Side-chain swaps in a nanobody against a heavy metal-binding protein

The target is a heavy metal-binding protein from Gemmatimonadota.

Target sequence: MPRQRIHVQLDGLVAVHAVRAVWTALGAVPGVLSAEVTMQGAVLEVEGDLDRPALDAALDAAGVSVRSIRVEARVLPIL

Starting nanobody, numbered sequentially along the chain: QVQLVESGGGLVQPGGSLRLSCAASGFTFSDAKMNWYRQVPGQGLEWVTSISTGGTPTYADSVKGRFTVSRDNPKSTVSLQMNSLKPEDTGVYYCMAMIEGETYSFHWGQGTQVTVSS

The predicted pose of the binder on its target:
């Protein structure tokens, strides 16, 4: 499965507690292998294609939403 | 580049033991809470155990008394000793690092297969 690095800008990311909520929510999104979350947004590594509905649902539960997404060049498959 | 590499999986009979290792690189290991999860066939991902930055373990009820997690910060490894294994412990075991600081990050390993079968 190819890996993708995805940069996500978020609306609603207004305090550290929102960052922690996003971090916790992203850990449960299928296919997200790693994430780094800051006040500026999130950088994800995803196996295969991003499950955008699952991402949107998790972020909505954390009280934030996607402003924009940027996909970097693909990374080689895990296996 | 962050890497987590699990090892030590294999085929074992019920009642047997295995020791899993997770070798970490690309981050400050002592800053991470380390976790083991497993993917059981036909089921979702299940949390198994965690060990805090200070070395305090917690366990899922299904593994308490049988599994022991430990960490070796100088070697950047976390280990899972699995005793009294049961067929229901069969699955792919994943190491996962969680780092809370100025940024909040997590990283998953690629997994190691554990099969408990006669």

All structures and outcomes here are computed by a predictive model, and none has been checked by experiment.

Trial 1 is F106Y, in the binder's CDR3 loop. What happens when a phenyl ring gains a hydroxyl?

Result: Predicted binding is weaker than for the starting design, which remains the baseline, the best design so far. F106 lies against target W23, L26, G27, V32, S34 and A35, between a helix and a strand, and forms a backbone hydrogen bond with A35. With tyrosine, the model cannot place the binder reliably. This largely nonpolar site may have neither room nor a partner for the hydroxyl.

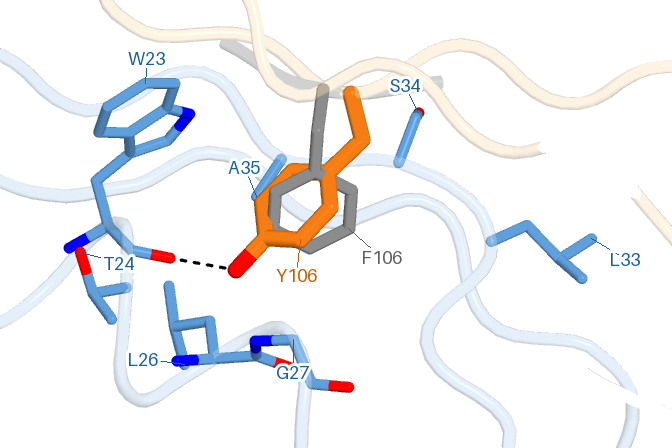
F106Y, with the old side chain in gray, the new one in orange, and target residues including W23, L26 and A35 in blue. Each close-up shows one of several predicted models, with close polar atoms joined by dashes; the discussion ignores those that don't recur across predictions.

Trial 2 makes the swap F106M. How does a flexible hydrophobic chain compare with a ring?

Result: The variant scores below the baseline. Its docking is uncertain, so there are no new contacts to compare. Methionine keeps the nonpolar character of F106, which suggests that the site around target L26 and V32 also cares about shape.

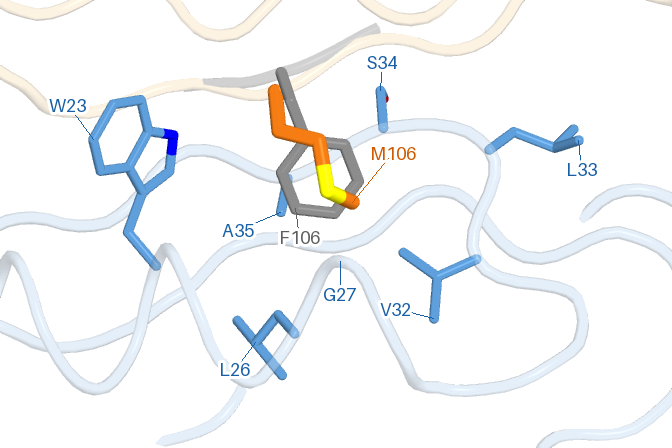
F106M beside target W23, L26, G27, V32 and A35.

Trial 3 moves along CDR3 to Y104Q. What does an amide do in place of a phenol?

Result: By the model, this design is less likely to bind. Y104 covers target V16, V19, R20 and W23 while its backbone pairs with that of V37. No dependable complex emerges for glutamine, whose polar tip is probably a poor match for the valines and tryptophan.

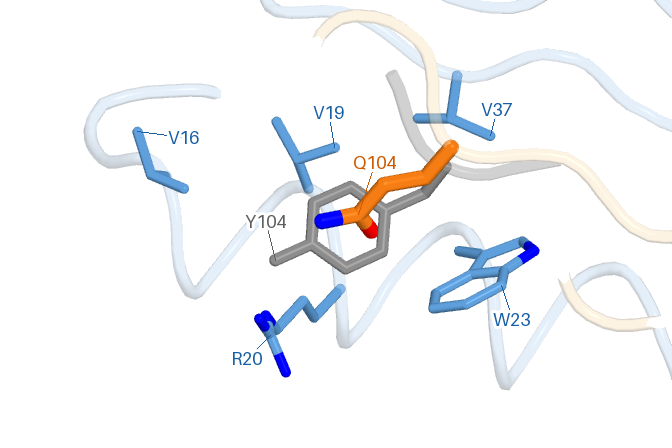
Y104Q with target V16, V19, R20, W23 and V37.

In trial 4, F106G removes a side chain altogether. How does the design respond?

Result: It ranks lower than the baseline. Glycine could in principle keep the backbone bond to target A35, yet the binder's position is left unresolved. Losing the ring's packing and loosening the loop are both plausible causes.

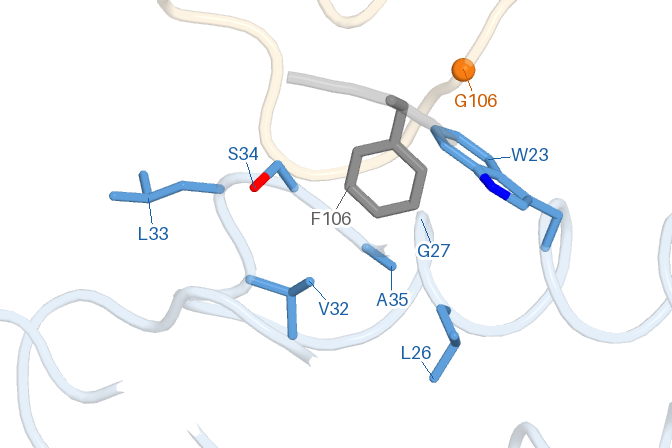
F106G among target W23, L26, V32, S34 and A35.

Trial 5 is F106Q. What comes of a neutral, polar side chain here?

Result: The design is inferior by the score. The model settles on no clear arrangement of the two proteins. An amide gives up hydrogen bonds to water when buried, and the side chains of target L26, V32 and A35 that surround F106 would offer none in return.

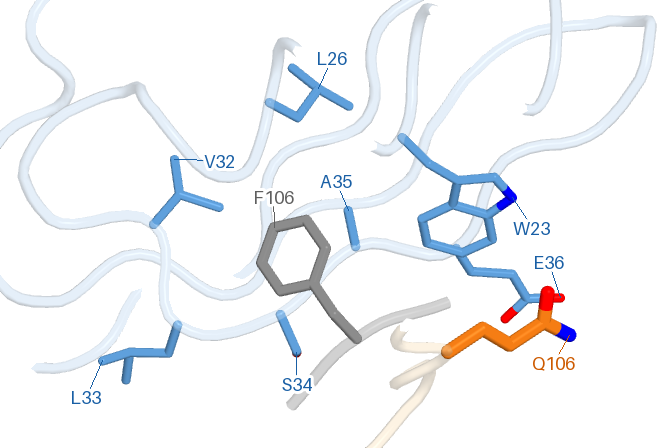
F106Q near target W23, L26, V32, A35 and E36.

Trial 6 tests S105N, also in CDR3. What if one small polar residue gives way to a somewhat larger one?

Result: Predicted binding weakens. S105 rests against target E36, and its backbone makes a hydrogen bond to W23. The asparagine variant has no trustworthy pose. Its extra bulk or different backbone preferences might disturb that bond, but the contacts do not settle the cause.

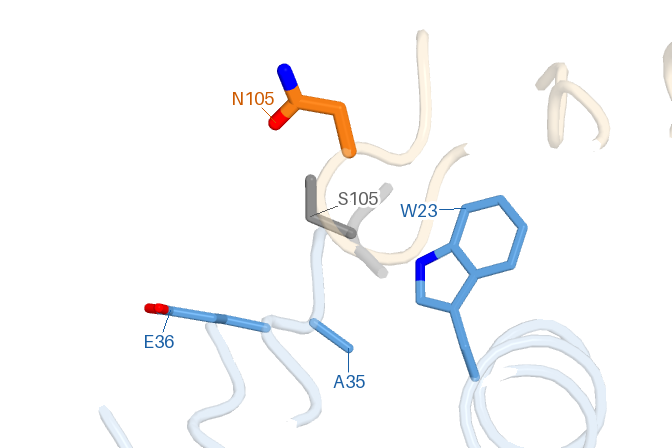
S105N alongside target W23, A35 and E36.

Trial 7 reverses a CDR3 charge with E100R. Which way does the prediction move?

Result: The swap scores below the baseline. E100 forms a salt bridge with target R20 and leans on W23, whereas the arginine variant cannot be docked with confidence. A likely reason is that an attractive pair of charges becomes a repulsive one.

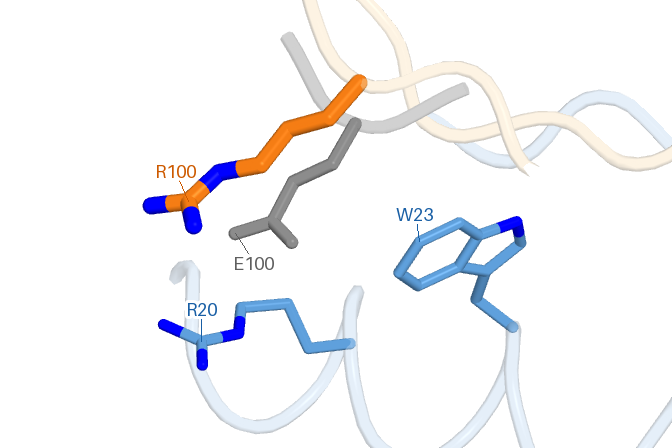
E100R with target R20 and W23.

Trial 8 is T103A. What follows from trimming this CDR3 threonine to a methyl side chain?

Result: The design ranks about level with the baseline, and the swap is not carried forward. T103 touches target E36 and T38, while alanine reaches only E36. The contact with T38 and the threonine hydroxyl therefore seem to contribute little.

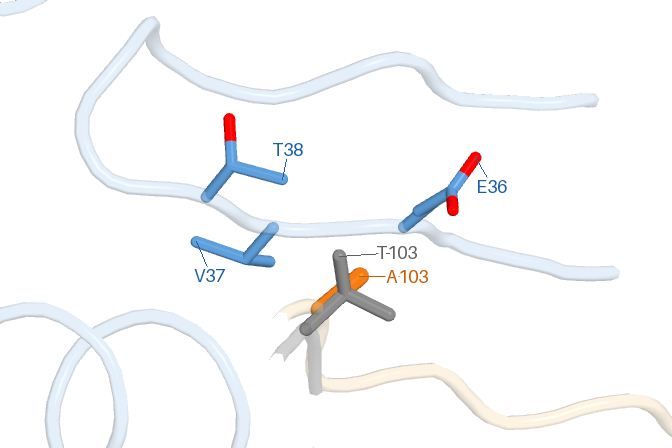
T103A next to target E36, V37 and T38.

Trial 9 brings in Y104V. How does a short, branched hydrophobe fare at this position?

Result: The model rates it less likely to bind. Tyrosine stretches across target V16, V19, R20 and W23, and with valine no convincing binding mode appears. Valine is nonpolar, but it may be too short to reach that surface from a backbone paired with target V37.

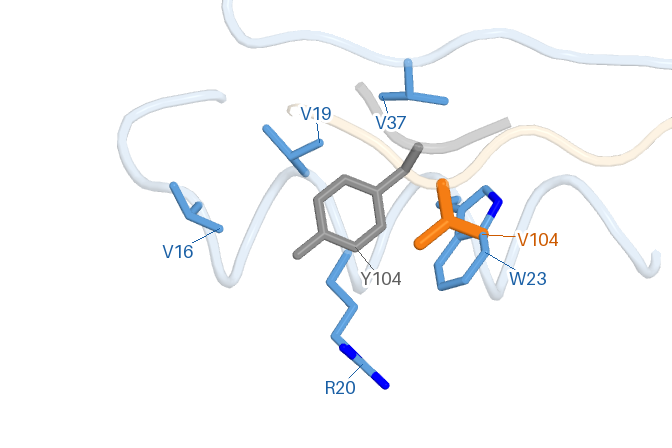
Y104V laid onto the earlier design's pose, with target V16, V19, R20, W23 and V37.

Trial 10 is T103Y. What does a large aromatic side chain do in the threonine's place?

Result: This variant ranks lower. Its placement is too uncertain to show what replaces the contacts with target E36 and T38. Since alanine is tolerated and tyrosine is not, space at this position may be limited.

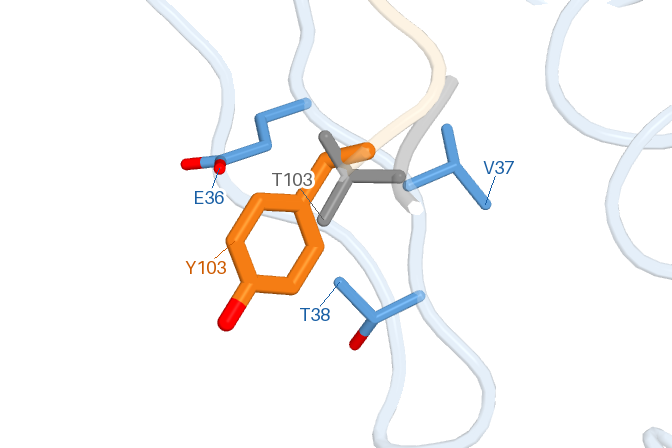
T103Y beside target E36, V37 and T38.

Trial 11 tries Y104M. What happens with a long, unbranched, nonpolar side chain?

Result: Predicted binding is stronger, and Y104M joins the baseline. Methionine keeps the packing against target V19, R20 and W23 and the backbone bond with V37, giving up the contact with V16. That loss does not itself explain a gain. Perhaps methionine combines the reach that valine lacks with the nonpolar tip that glutamine lacks, and adapts to the helix more easily than a rigid ring.

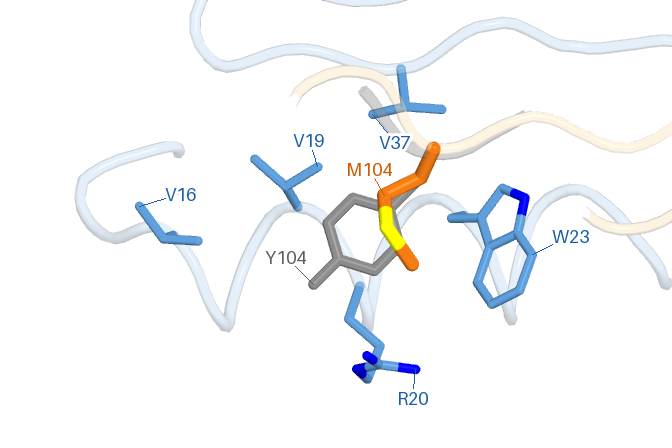
Y104M among target V16, V19, R20, W23 and V37.

Trial 12 adds F106H to the baseline carrying M104. How does one aromatic ring substitute for another?

Result: The design scores far below the baseline. F106 spans the site from target W23 to A35, but histidine leaves the model without a reliable complex. Its ring is smaller and much more polar, so flatness alone appears insufficient.

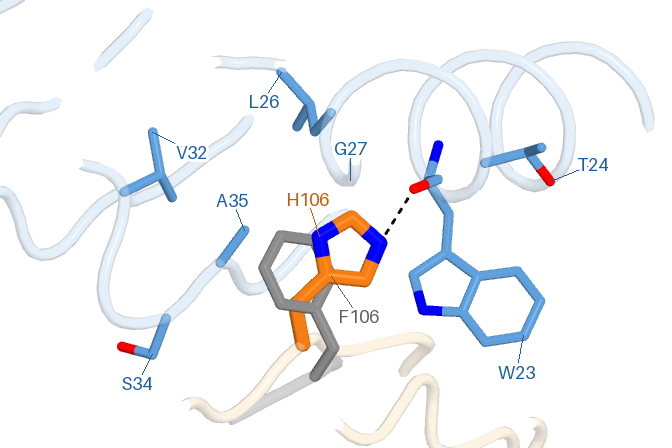
F106H with target W23, L26, G27, V32 and A35.

Trial 13 is E100D. What is the effect of keeping the charge on a chain one carbon shorter?

Result: By the model, the variant is much less likely to bind. Glutamate reaches both target R20 and W23, while the aspartate design has no well-defined pose. The salt bridge probably depends on reach as well as charge, and the missing methylene may also matter for packing against W23.

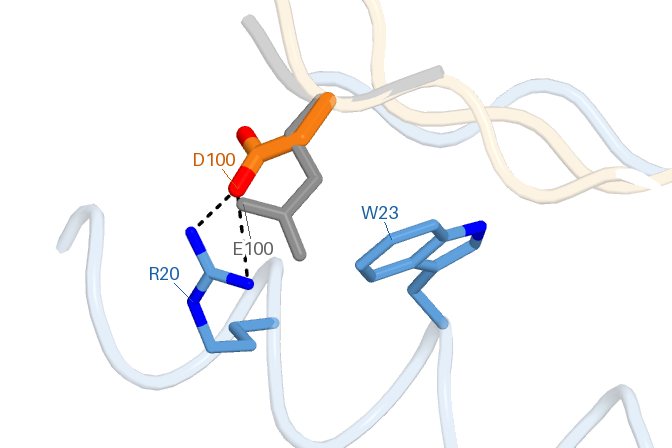
E100D near target R20 and W23.

In trial 14 the swap is F106L. How does a branched aliphatic side chain do in the ring's place?

Result: It is far inferior by the score. The model cannot say with confidence where this binder sits. Leucine should suit the chemistry of target L26 and V32, so, as with methionine at 106, the likely shortfall is the broad, flat surface of phenylalanine.

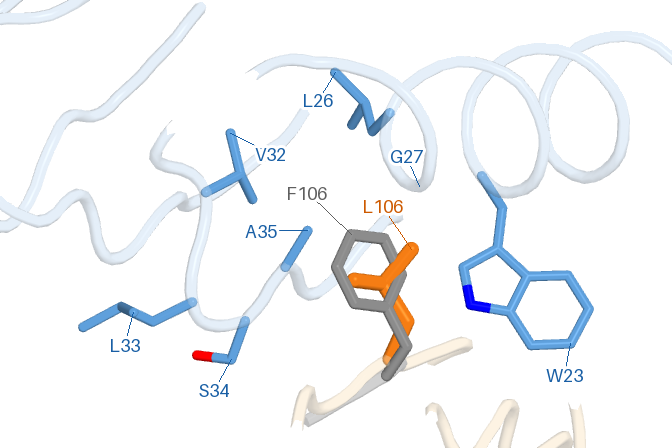
F106L beside target W23, L26, V32, S34 and A35.

Trial 15 is M98R, near the start of CDR3. What happens when a nonpolar chain becomes a longer, positively charged one?

Result: The design ranks far higher, and M98R is carried forward with Y104M. M98 simply lies against target W23. Arginine retains that contact and adds a hydrogen bond to the W23 backbone, while binder F106 ceases to touch W23. The new bond plausibly drives the gain, since arginine can pack along its stem and donate a hydrogen bond from its tip.

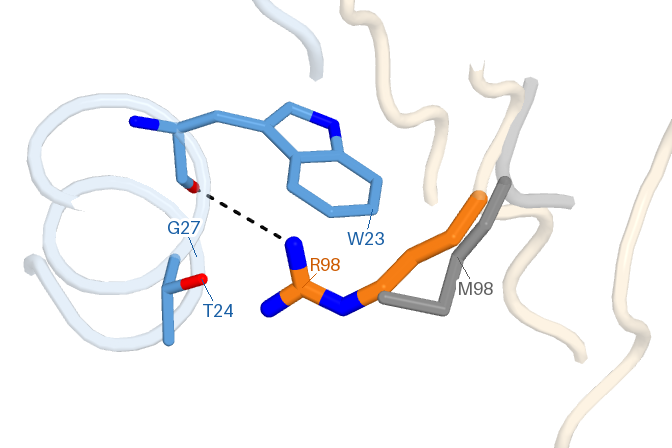
M98R with target W23, T24 and G27.

Trial 16 applies F106Y to the baseline carrying R98 and M104. How does tyrosine fare in this setting?

Result: Predicted binding is far weaker. F106 now contacts target L26, G27, V32, S34 and A35 and retains its backbone bond, and tyrosine again yields no credible placement. The hydroxyl is disfavored in both backgrounds, which points to a constraint of the site itself.

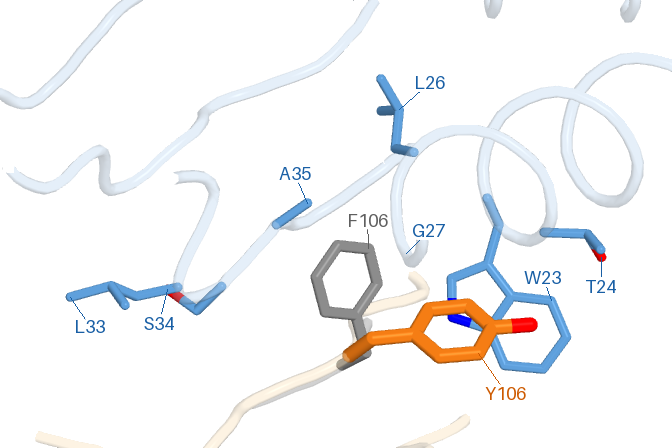
F106Y overlaid on the earlier design's pose, with target W23, L26, G27, S34 and A35.

Trial 17 is E100W. What comes of exchanging the acid for a large, neutral ring system?

Result: The variant scores far below the baseline. Tryptophan still touches target R20 and W23, but the salt bridge is gone. Taken with the arginine and aspartate trials, this suggests that position 100 needs a negative charge at the proper distance, and that packing cannot make up for it.

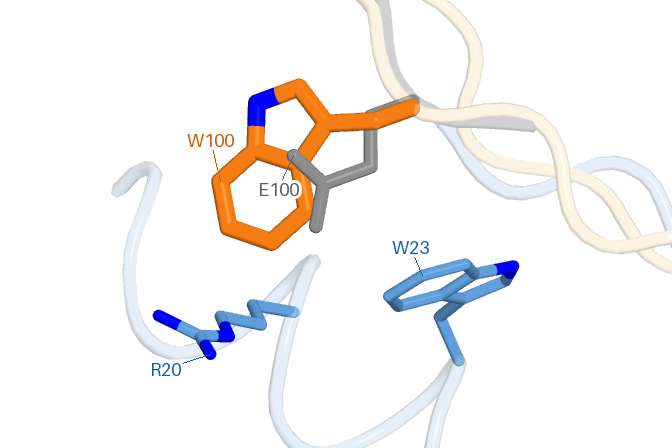
E100W alongside target R20 and W23.

Trial 18 is F106D. What does a short, charged side chain do here?

Result: The model finds this design far less likely to bind, so the baseline stands. No firm pose emerges to replace the contacts of F106. Burying a carboxylate beside target L26 and V32 would be costly, and aspartate would also leave much of the ring's space empty.

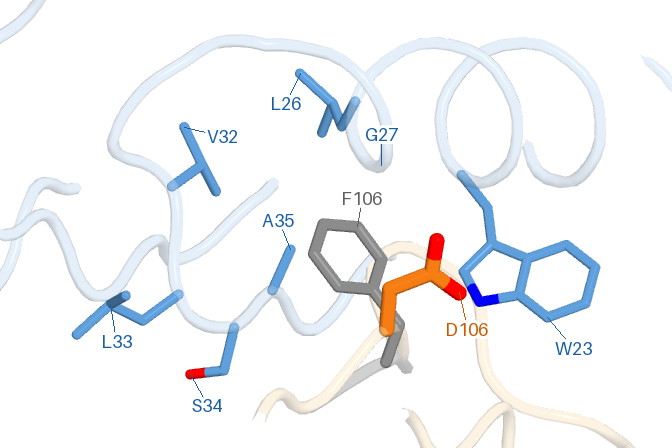
F106D laid onto the earlier design's pose, with target L26, G27, V32, S34 and A35.

The best design overall is M98R + Y104M, which ranks far higher than the start and has a confidently predicted interface.

Final sequence: QVQLVESGGGLVQPGGSLRLSCAASGFTFSDAKMNWYRQVPGQGLEWVTSISTGGTPTYADSVKGRFTVSRDNPKSTVSLQMNSLKPEDTGVYYCMARIEGETMSFHWGQGTQVTVSS

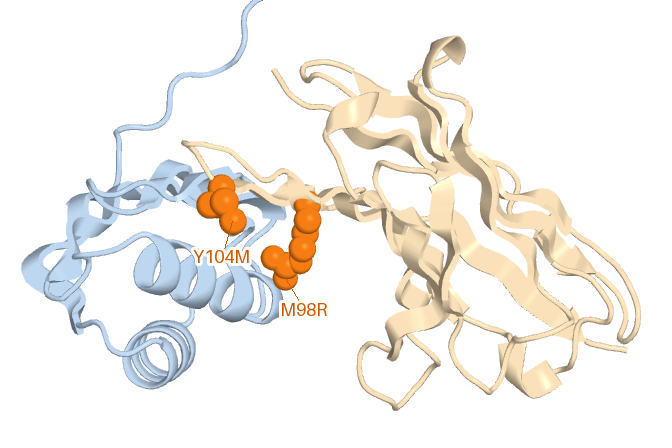
The whole final complex, with the target in pale blue, the binder in pale orange, and the side chains changed by M98R + Y104M as orange spheres.

So what does this target want from a binder? The predictions favor a CDR3 that runs along the target's strand and presents side chains to the neighboring helix. Backbone hydrogen bonds join binder M104, F106 and framework W108 to target V37, A35 and L33, respectively, and binder H107 rests on target S34. Positions 107 and 108 are untested, so their preferences remain open. On the helix, target W23 is the hub, contacted by binder R98, E100, M104 and S105.

Among the binder's side chains, the predictions favor phenylalanine at 106 over every alternative tried, glutamate at 100 to pair with target R20, a long and flexible nonpolar methionine at 104, and arginine at 98 to pack against target W23 and bond to its backbone. Small residues suit the positions that face target E36: threonine or alanine at 103, and serine at 105. They argue against polar or non-aromatic replacements at 106, shortening the acid or removing or reversing its charge at 100, a short branched chain or an amide at 104, and added bulk at 103 or 105.